# Fitting a nanobody to peptide deformylase

A leucine sits on a β-strand of bacterial peptide deformylase, offering a greasy side chain amid largely polar and charged neighbors. Our starting nanobody is modeled across this patch and the loops beside it.

The target sequence: MAILKIARMGHPVLKCKADAVKDPTAPEIQHLINDMRETMADAGGVGLAAPQVHVPLRLVIFEIPETRLGEDHETTEELVSQVLINPIVKPRSEELTGGWEGCLSVPELRGAVPRHTNIHYQGVDEKGTLIDREAHGFHARVVQHECDHLDGVLYPMRMTNLTSLHYISEMRFNSGDLPPIGTS

The starting nanobody: QVQLQESGGGSVQAGGSLKLSCAASGRESEDFILGWFRQAPGQDREFVATILKKDITMYADSVKGRFTISRDNAKNTGYLQMNSLKPEDTAVYYCAAIALTRRSSGSNNHYWGQGTQVTVSS

In silico complex, binder last:
Amino acid sequence: MAILKIARMGHPVLKCKADAVKDPTAPEIQHLINDMRETMADAGGVGLAAPQVHVPLRLVIFEIPETRLGEDHETTEELVSQVLINPIVKPRSEELTGGWEGCLSVPELRGAVPRHTNIHYQGVDEKGTLIDREAHGFHARVVQHECDHLDGVLYPMRMTNLTSLHYISEMRFNSGDLPPIGTS
Amino acid sequence: QVQLQESGGGSVQAGGSLKLSCAASGRESEDFILGWFRQAPGQDREFVATILKKDITMYADSVKGRFTISRDNAKNTGYLQMNSLKPEDTAVYYCAAIALTRRSSGSNNHYWGQGTQVTVSS
Repeated sequence: MAILKIARMGHPVLKCKADAVKDPTAPEIQHLINDMRETMADAGGVGLAAPQVHVPLRLVIFEIPETRLGEDHETTEELVSQVLINPIVKPRSEELTGGWEGCLSVPELRGAVPRHTNIHYQGVDEKGTLIDREAHGFHARVVQHECDHLDGVLYPMRMTNLTSLHYISEMRFNSGDLPPIGTS
Repeated sequence: QVQLQESGGGSVQAGGSLKLSCAASGRESEDFILGWFRQAPGQDREFVATILKKDITMYADSVKGRFTISRDNAKNTGYLQMNSLKPEDTAVYYCAAIALTRRSSGSNNHYWGQGTQVTVSS
């Protein structure tokens, strides 16, 4: 098991469309998932996409604490240390919600990012088990954030109010209130 | 409820072919996805192939190039074409599907067929 180097904003691997995983159960995919889990834990993240560790594959991992899943969710244990391979993400409406985001590939910064409030996503896990979920709120935000990496999109590219981009160290001088999503 | 009925299993000689079918009743296939899994005696159920919407497909390496997953949305039926069969392909083959439920969040229900036996003689 290894802690992998995390690519930072500007690296070419973060700018490309990642390749589909051909066999989600292949031994090299299992090794990558294990290394990504160690890397995410070491860095203190809640999500990680394979391109962020220099592997241009359509594979993300994430976790959503039970307290962040919302009242309607049927199960919470399946969202601990989740693996999502070859995802298809579709918004359920045009409704957007602003929220603070940070990224291991954009270190020390945060920004307010509009995301679709409700999504549907499909894919498979590391055993090839079908995944088909409805998500909202924080869950939906994390999935959209991680899956954007598979298409070379970092969260600053989604921001509509760039004045909200700041160093984490400077938050102590601010209220923390979300700015308006923006009108363009 | 979605009901799944597998068919097309049987016995063949090594190098032969079979085509499995999985007929689903209930849902339209727009958000309807299918997978094939197999279980040999004394083994855990293992992944064989899946087809997601937009015809995104995945295969276990052990079957890639020999098996082809497909579906016919008009018939609400999935297929697994199995060519160049080997004795190690001998297993009970299960169809799995997910049908959309009307939830605000959470996982949609998995449905499994009863399985169909495939036996490949050396």

Every structure and binding verdict here is computed from a model, not measured. Each mutant is built on the best design so far, the incumbent, and compared with it. Substitutions are always in the nanobody, and numbering runs sequentially along each chain rather than following an antibody scheme.

## 1. R103G

The short version for R103G: much worse predicted binding. Arg103, in the CDR3 loop, forms a salt bridge with the target's Glu74, and with glycine there the model finds no reliable placement for the nanobody. The lost charge may matter, but so may the extra backbone flexibility that glycine brings.

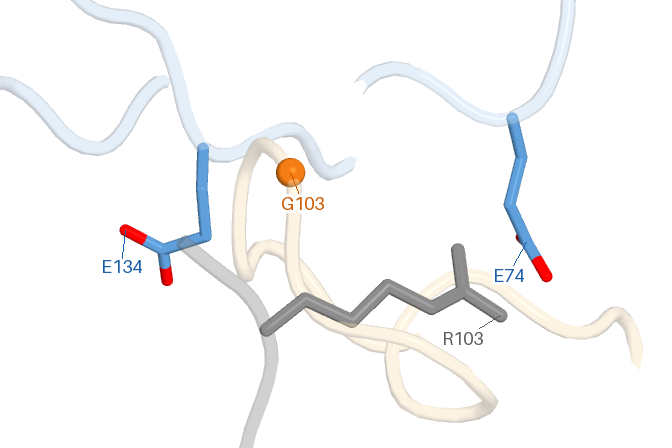
R103G laid onto the incumbent's pose, with the old side chain gray, the new residue orange, and target Glu74 and Glu134 blue. These views use one predicted model apiece and draw its polar contacts as dashes; some don't hold up in repeat predictions, and the text doesn't count them.

## 2. G35N

Predicted affinity after G35N is sharply reduced. Gly35 in CDR1 only grazes the target's Leu130, and the mutant has no convincing bound arrangement. Asparagine may need room that this position lacks.

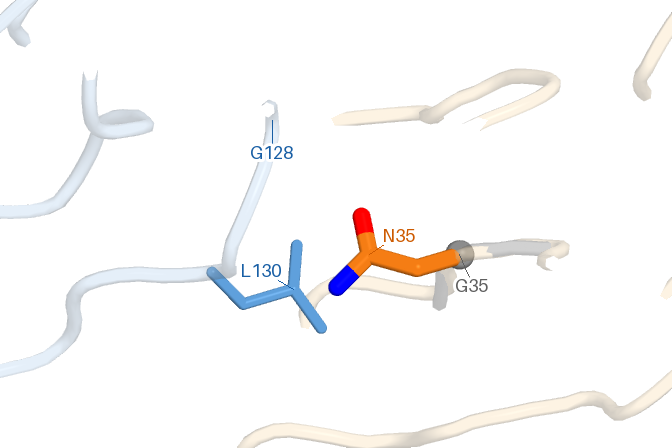
G35N overlaid on the incumbent's pose, near target Gly128 and Leu130.

## 3. L52R, K53S, S104N and S105L

These four substitutions make a far worse binder in the model. In the incumbent's CDR2, Leu52 rests against target Ile88 and Gly123, while Lys53 lies against target Gln122, near Lys90. In CDR3, Ser104 hydrogen-bonds to target Asp72, and Ser105 to the backbone of target His73. The mutant cannot be placed with confidence, and no single substitution can take the blame.

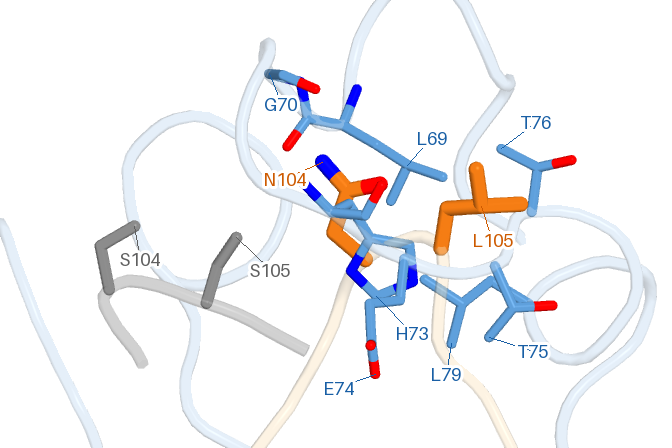
S105L and S104N on the incumbent's pose, with target residues including His73, Glu74 and Thr75.

## 4. L52D

In short, L52D is expected to bind much more weakly. It puts a carboxylate where leucine meets target Ile88 and Gly123, and no dependable complex emerges. Stripping water from a charge is costly, and a nonpolar neighbor probably offers little in return.

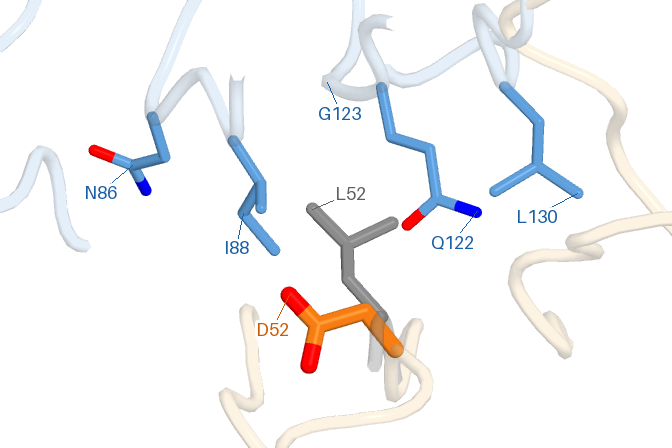
L52D on the incumbent's pose, beside target Ile88, Gln122 and Gly123.

## 5. S104L

Modeled affinity after S104L falls steeply. Serine's hydrogen bond to target Asp72 disappears, and leucine merely brushes target Glu134. The salt bridge from binder Arg103 to target Glu74 also goes, suggesting that the larger, nonpolar side chain disturbs the surrounding loop.

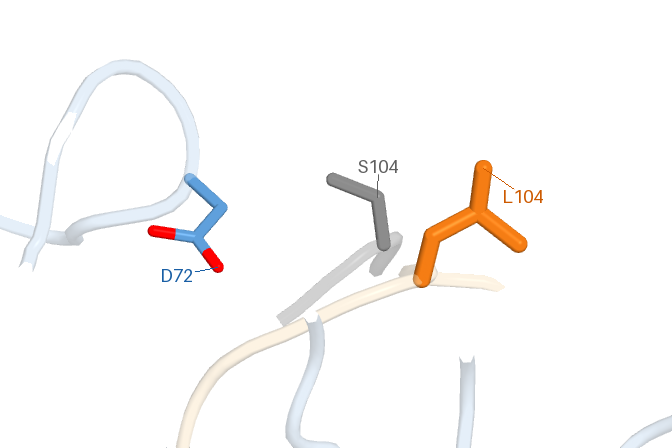
S104L shown with target Asp72.

## 6. L52I

L52I gives a far worse predicted binder, with no trustworthy pose. Isoleucine is as greasy as leucine but branches closer to the backbone, so the fit against target Ile88 and Gly123 seems to depend on shape as well as hydrophobicity.

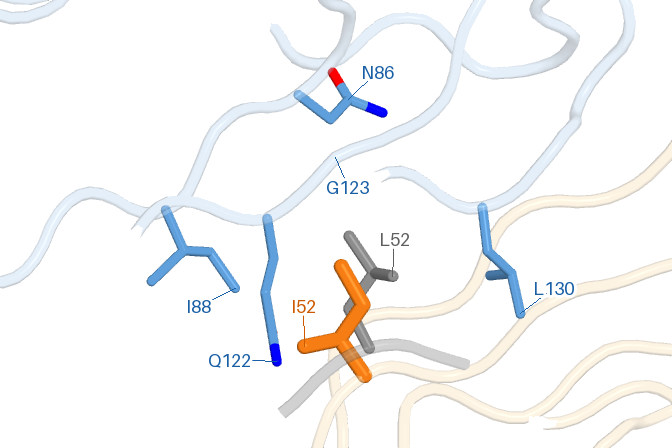
L52I superimposed on the incumbent's pose, near target Ile88, Gln122 and Gly123.

## 7. L52H

The prediction for L52H: much worse binding. A flat, polar ring replaces the leucine against target Ile88 and Gly123, and the bound geometry is again uncertain. With aspartate, isoleucine and histidine all faring badly, a specific need for leucine's contour is the simplest inference.

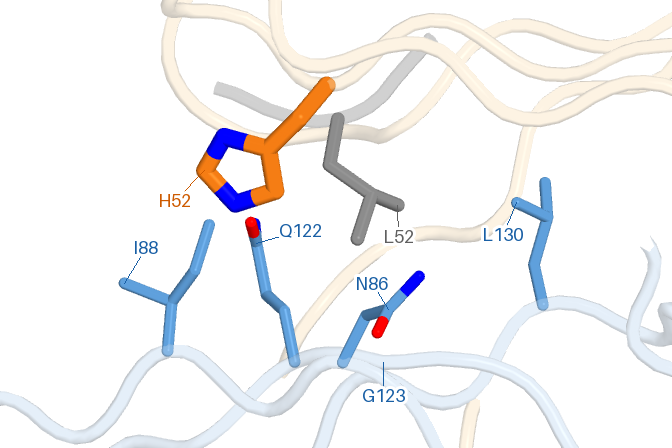
L52H on the incumbent's pose, with target Asn86, Ile88 and Gly123.

## 8. H110V

Computed affinity after H110V is greatly reduced, so the starting design remains the incumbent. His110 in CDR3 leans on target Leu130 and hydrogen-bonds to its backbone. Valine's side chain cannot make that bond, a plausible cause, though the mutant gives no reliable structure to check.

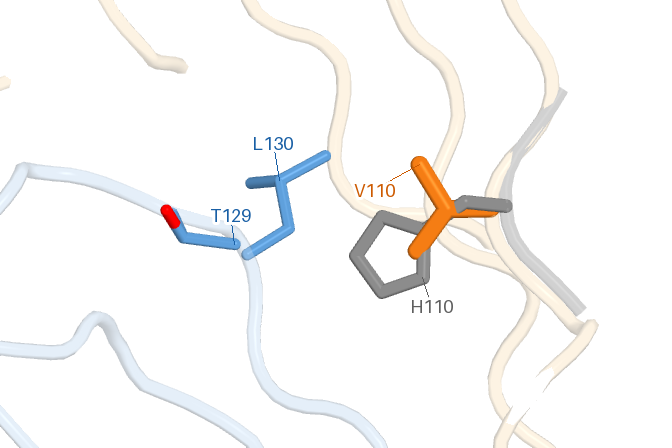
H110V laid onto the incumbent's pose, next to target Thr129 and Leu130.

## 9. K53M

K53M yields a better predicted binder and becomes the incumbent. Lys53 holds a positive charge close to the target's Lys90. Methionine offers similar reach without the charge, keeps the packing against target Gln122, and gains a backbone hydrogen bond to it. Relief from repulsion is a likely explanation.

Binder Arg103 loses its salt bridge to target Glu74 here too, so that bridge alone probably does not explain the earlier CDR3 setbacks.

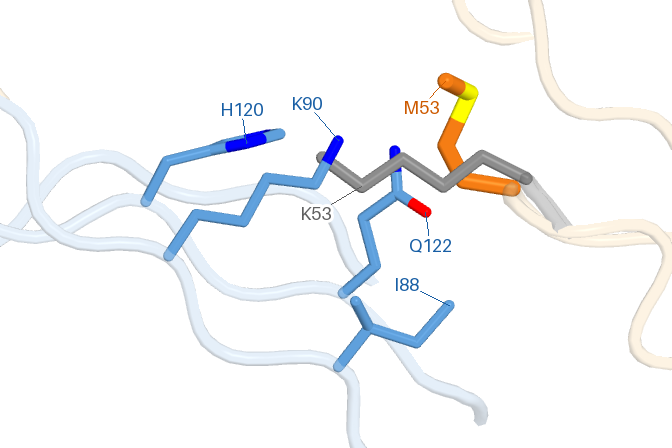
K53M among target Ile88, Lys90, His120 and Gln122.

## 10. L34M, I56F, M58I and S104K

The short version for this set: worse predicted binding. Binder position 34 still just skims target Leu130, and Ile58 keeps methionine's contacts with target Pro24, Asn86 and Val124. Phenylalanine at 56 trades target Ile88 for Ala20 and Asn86. Lys104 reaches target Asp72, whereas the incumbent's serine now only brushes target Glu134.

Elsewhere, binder Asp31 gains a salt bridge to target Lys90, Met53 packs against that lysine, and Thr50 meets target Leu130. However, binder Tyr59 loses its backbone hydrogen bond with target Lys22. The losses may outweigh the gains, but no substitution is isolated.

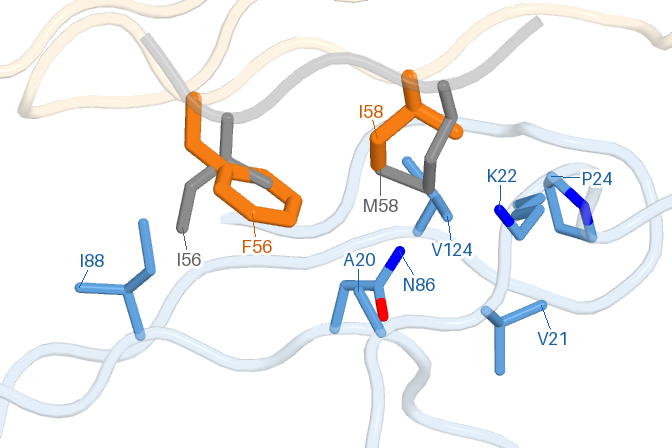
M58I and I56F with target Ala20, Pro24, Asn86, Ile88 and Val124.

## 11. A99L

Predicted affinity after A99L improves, and the substitution joins K53M in the incumbent. Neither alanine nor leucine at this CDR3 position makes a lasting target contact, and binder Gly106 and Asn108 actually lose their backbone hydrogen bonds with target Glu134 and Asp132, respectively. The contacts do not explain this gain.

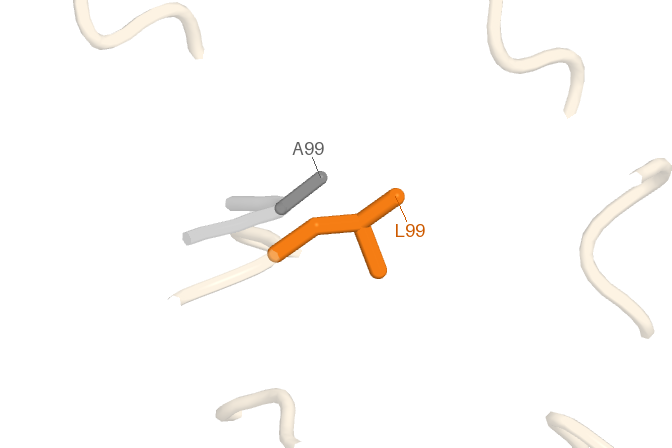
A99L, with no target residue near enough to draw.

## 12. M53F, I56T, Y59H and R103K

This combination is modeled as a far worse binder. Phe53 still lies against target Gln122 but lacks the backbone hydrogen bond that Met53 makes. Thr56 gives up target Ile88 and scarcely reaches Asn86. His59 preserves the backbone bond with target Lys22, and position 103 has no persistent partner before or after. Binder Asn108 also loses its hydrogen bond to target Asp132. A poorer CDR2 fit is plausible, though the effects cannot be separated.

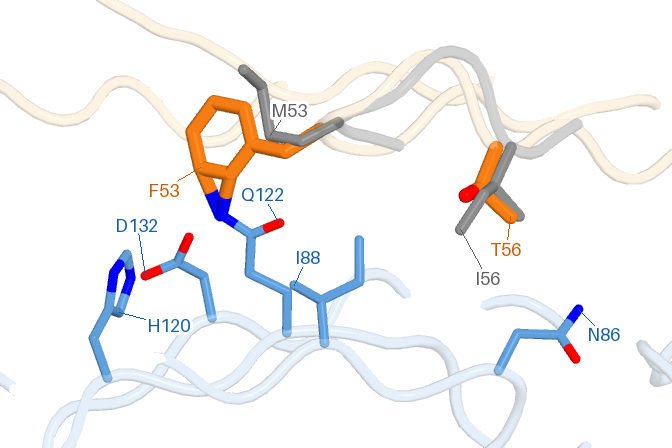
M53F and I56T near target Asn86, Ile88, His120 and Gln122.

## 13. I33P, T101R, S107R and H110N

In brief, these four are expected to improve binding, and all are carried forward. In CDR1, Pro33 keeps isoleucine's contact with target Gln122 but drops the one with Leu130. Asn110 retains histidine's hydrogen bond to the target's Leu130 backbone.

Both arginines land near positive charges. Arg101 replaces an unengaged threonine and sits near target Arg92. Arg107, replacing a serine that grazes target Glu74, lies against target Arg133.

Meanwhile, binder Thr50 gains a hydrogen bond to the backbone of target Gly128 and packing against Leu130, and binder Leu52 regains contact with target Ile88. Better overall seating may offset the repulsion, but the credit belongs to the group.

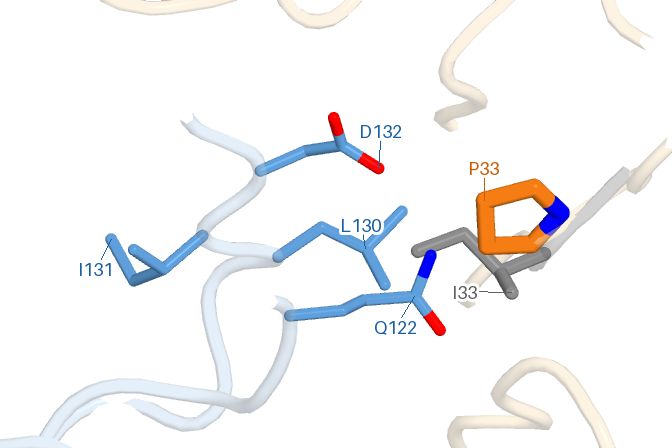
I33P with target Gln122, Leu130, Ile131 and Asp132.

## 14. T50M, A96V, R101D and N110V

Computed affinity after these substitutions drops sharply, with no credible pose. The incumbent's Thr50 nestles among target Val124, Gly128 and Leu130, and its Ala96 lightly touches that leucine, so larger residues may crowd the patch. R101D looks attractive beside target Arg92, but any benefit is hidden. N110V removes the side chain that bonds to target Leu130's backbone, echoing H110V, which makes it a suspect without proving the case.

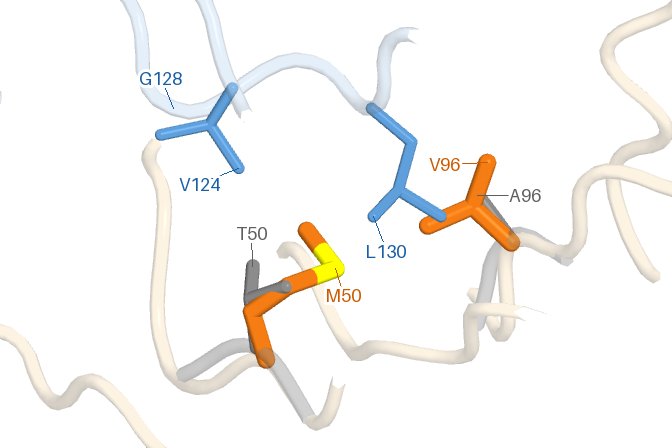
T50M and A96V beside target Val124, Gly128 and Leu130.

## 15. I56V

I56V brings essentially no change in predicted binding, and the incumbent stays. The smaller valine still reaches target Ile88, which may be all this position needs. Binder Arg101 gains a salt bridge with target Glu134, while Thr50 loses its bond to target Gly128 and Leu52 its contact with target Gln122. These shifts may roughly cancel.

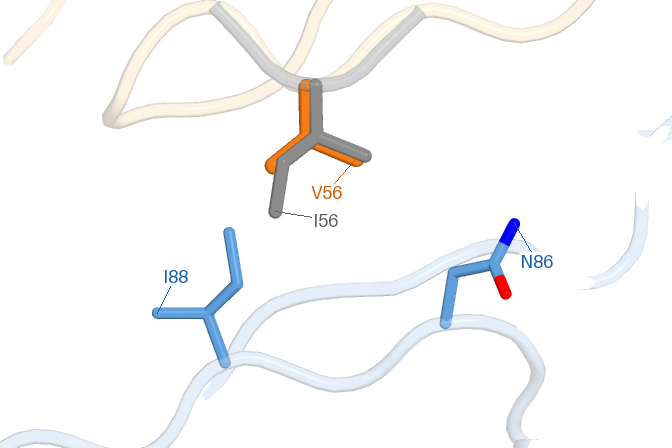
I56V next to target Asn86 and Ile88.

## 16. G35R, T50R, M53R and G106L

The short version here: much weaker predicted binding, with no settled placement. Arginines at 35 and 50 replace small residues near target Leu130. The incumbent's Met53 contacts target Ile88, Lys90, His120 and Gln122, so arginine would restore a positive charge beside that lysine. Leucine at 106 could disturb glycine's backbone pairing with target Glu134. Any of these could contribute.

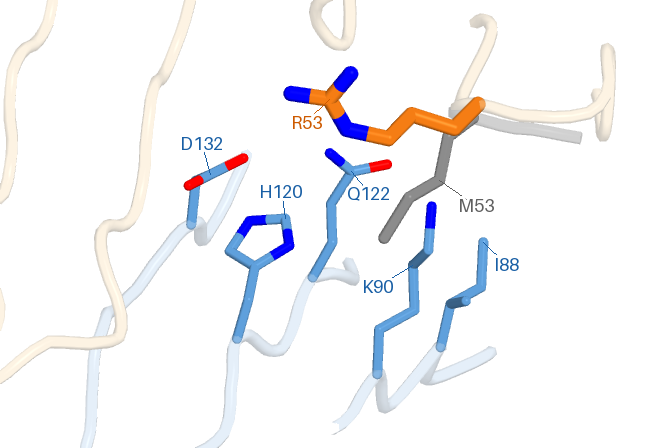
M53R on the incumbent's pose, among target Ile88, Lys90, His120 and Gln122.

## 17. T50V

Modeled affinity after T50V is about unchanged, so threonine stays. Valine has nearly the same shape and keeps the packing against target Val124 and Leu130, but has no hydroxyl to bond to the Gly128 backbone. Compact packing appears to matter more here than that hydrogen bond.

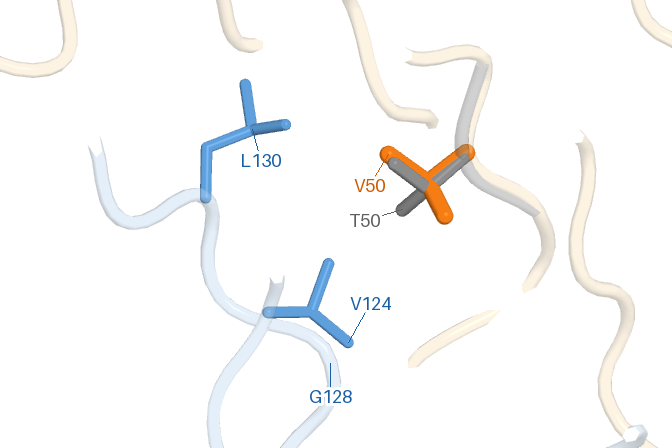
T50V with target Val124, Gly128 and Leu130.

## What the predictions favor

The best design is mutant 13, which carries I33P, K53M, A99L, T101R, S107R and H110N. It is predicted to bind far better than the start, with a confidently modeled interface.

Its sequence: QVQLQESGGGSVQAGGSLKLSCAASGRESEDFPLGWFRQAPGQDREFVATILMKDITMYADSVKGRFTISRDNAKNTGYLQMNSLKPEDTAVYYCAAILLRRRSSGRNNNYWGQGTQVTVSS

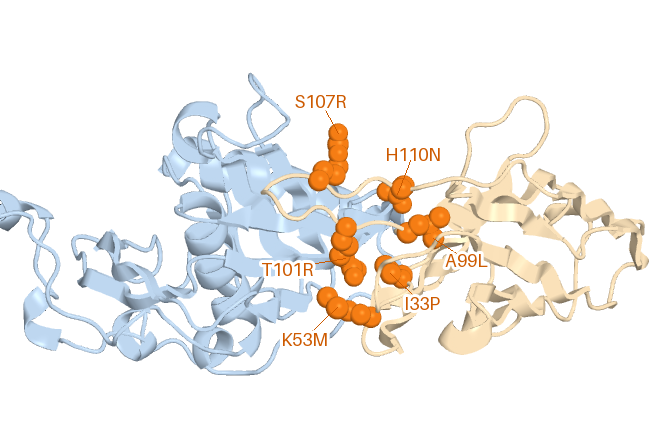
The final complex, with the target pale blue, the binder pale orange, and side chains that differ from the start as orange spheres.

The predictions favor a closely fitted, largely nonpolar CDR2 over target Ile88, Gln122 and Val124. That means leucine at binder position 52, uncharged methionine at 53, compact threonine or valine at 50, and isoleucine or valine at 56. Binder Met58, Phe37 and Phe47 extend the packing, and Ile98 covers target Leu130 and Asp132, though none is tested alone.

Hydrogen bonds surround this core. Position 110 appears to need a polar side chain, histidine or asparagine, that reaches target Leu130's backbone. Binder Tyr59, Gly106 and Asn108 pair backbone to backbone with target Lys22, Glu134 and Asp132, respectively. Leucine is favored over alanine at 99, for reasons the contacts leave open.

The models argue against enlarging the binder's Gly35, replacing Leu52 even with its isomer, or holding a positive charge at 53 beside target Lys90. In CDR3, they disfavor glycine at 103, leucine at 104 and valine at 110.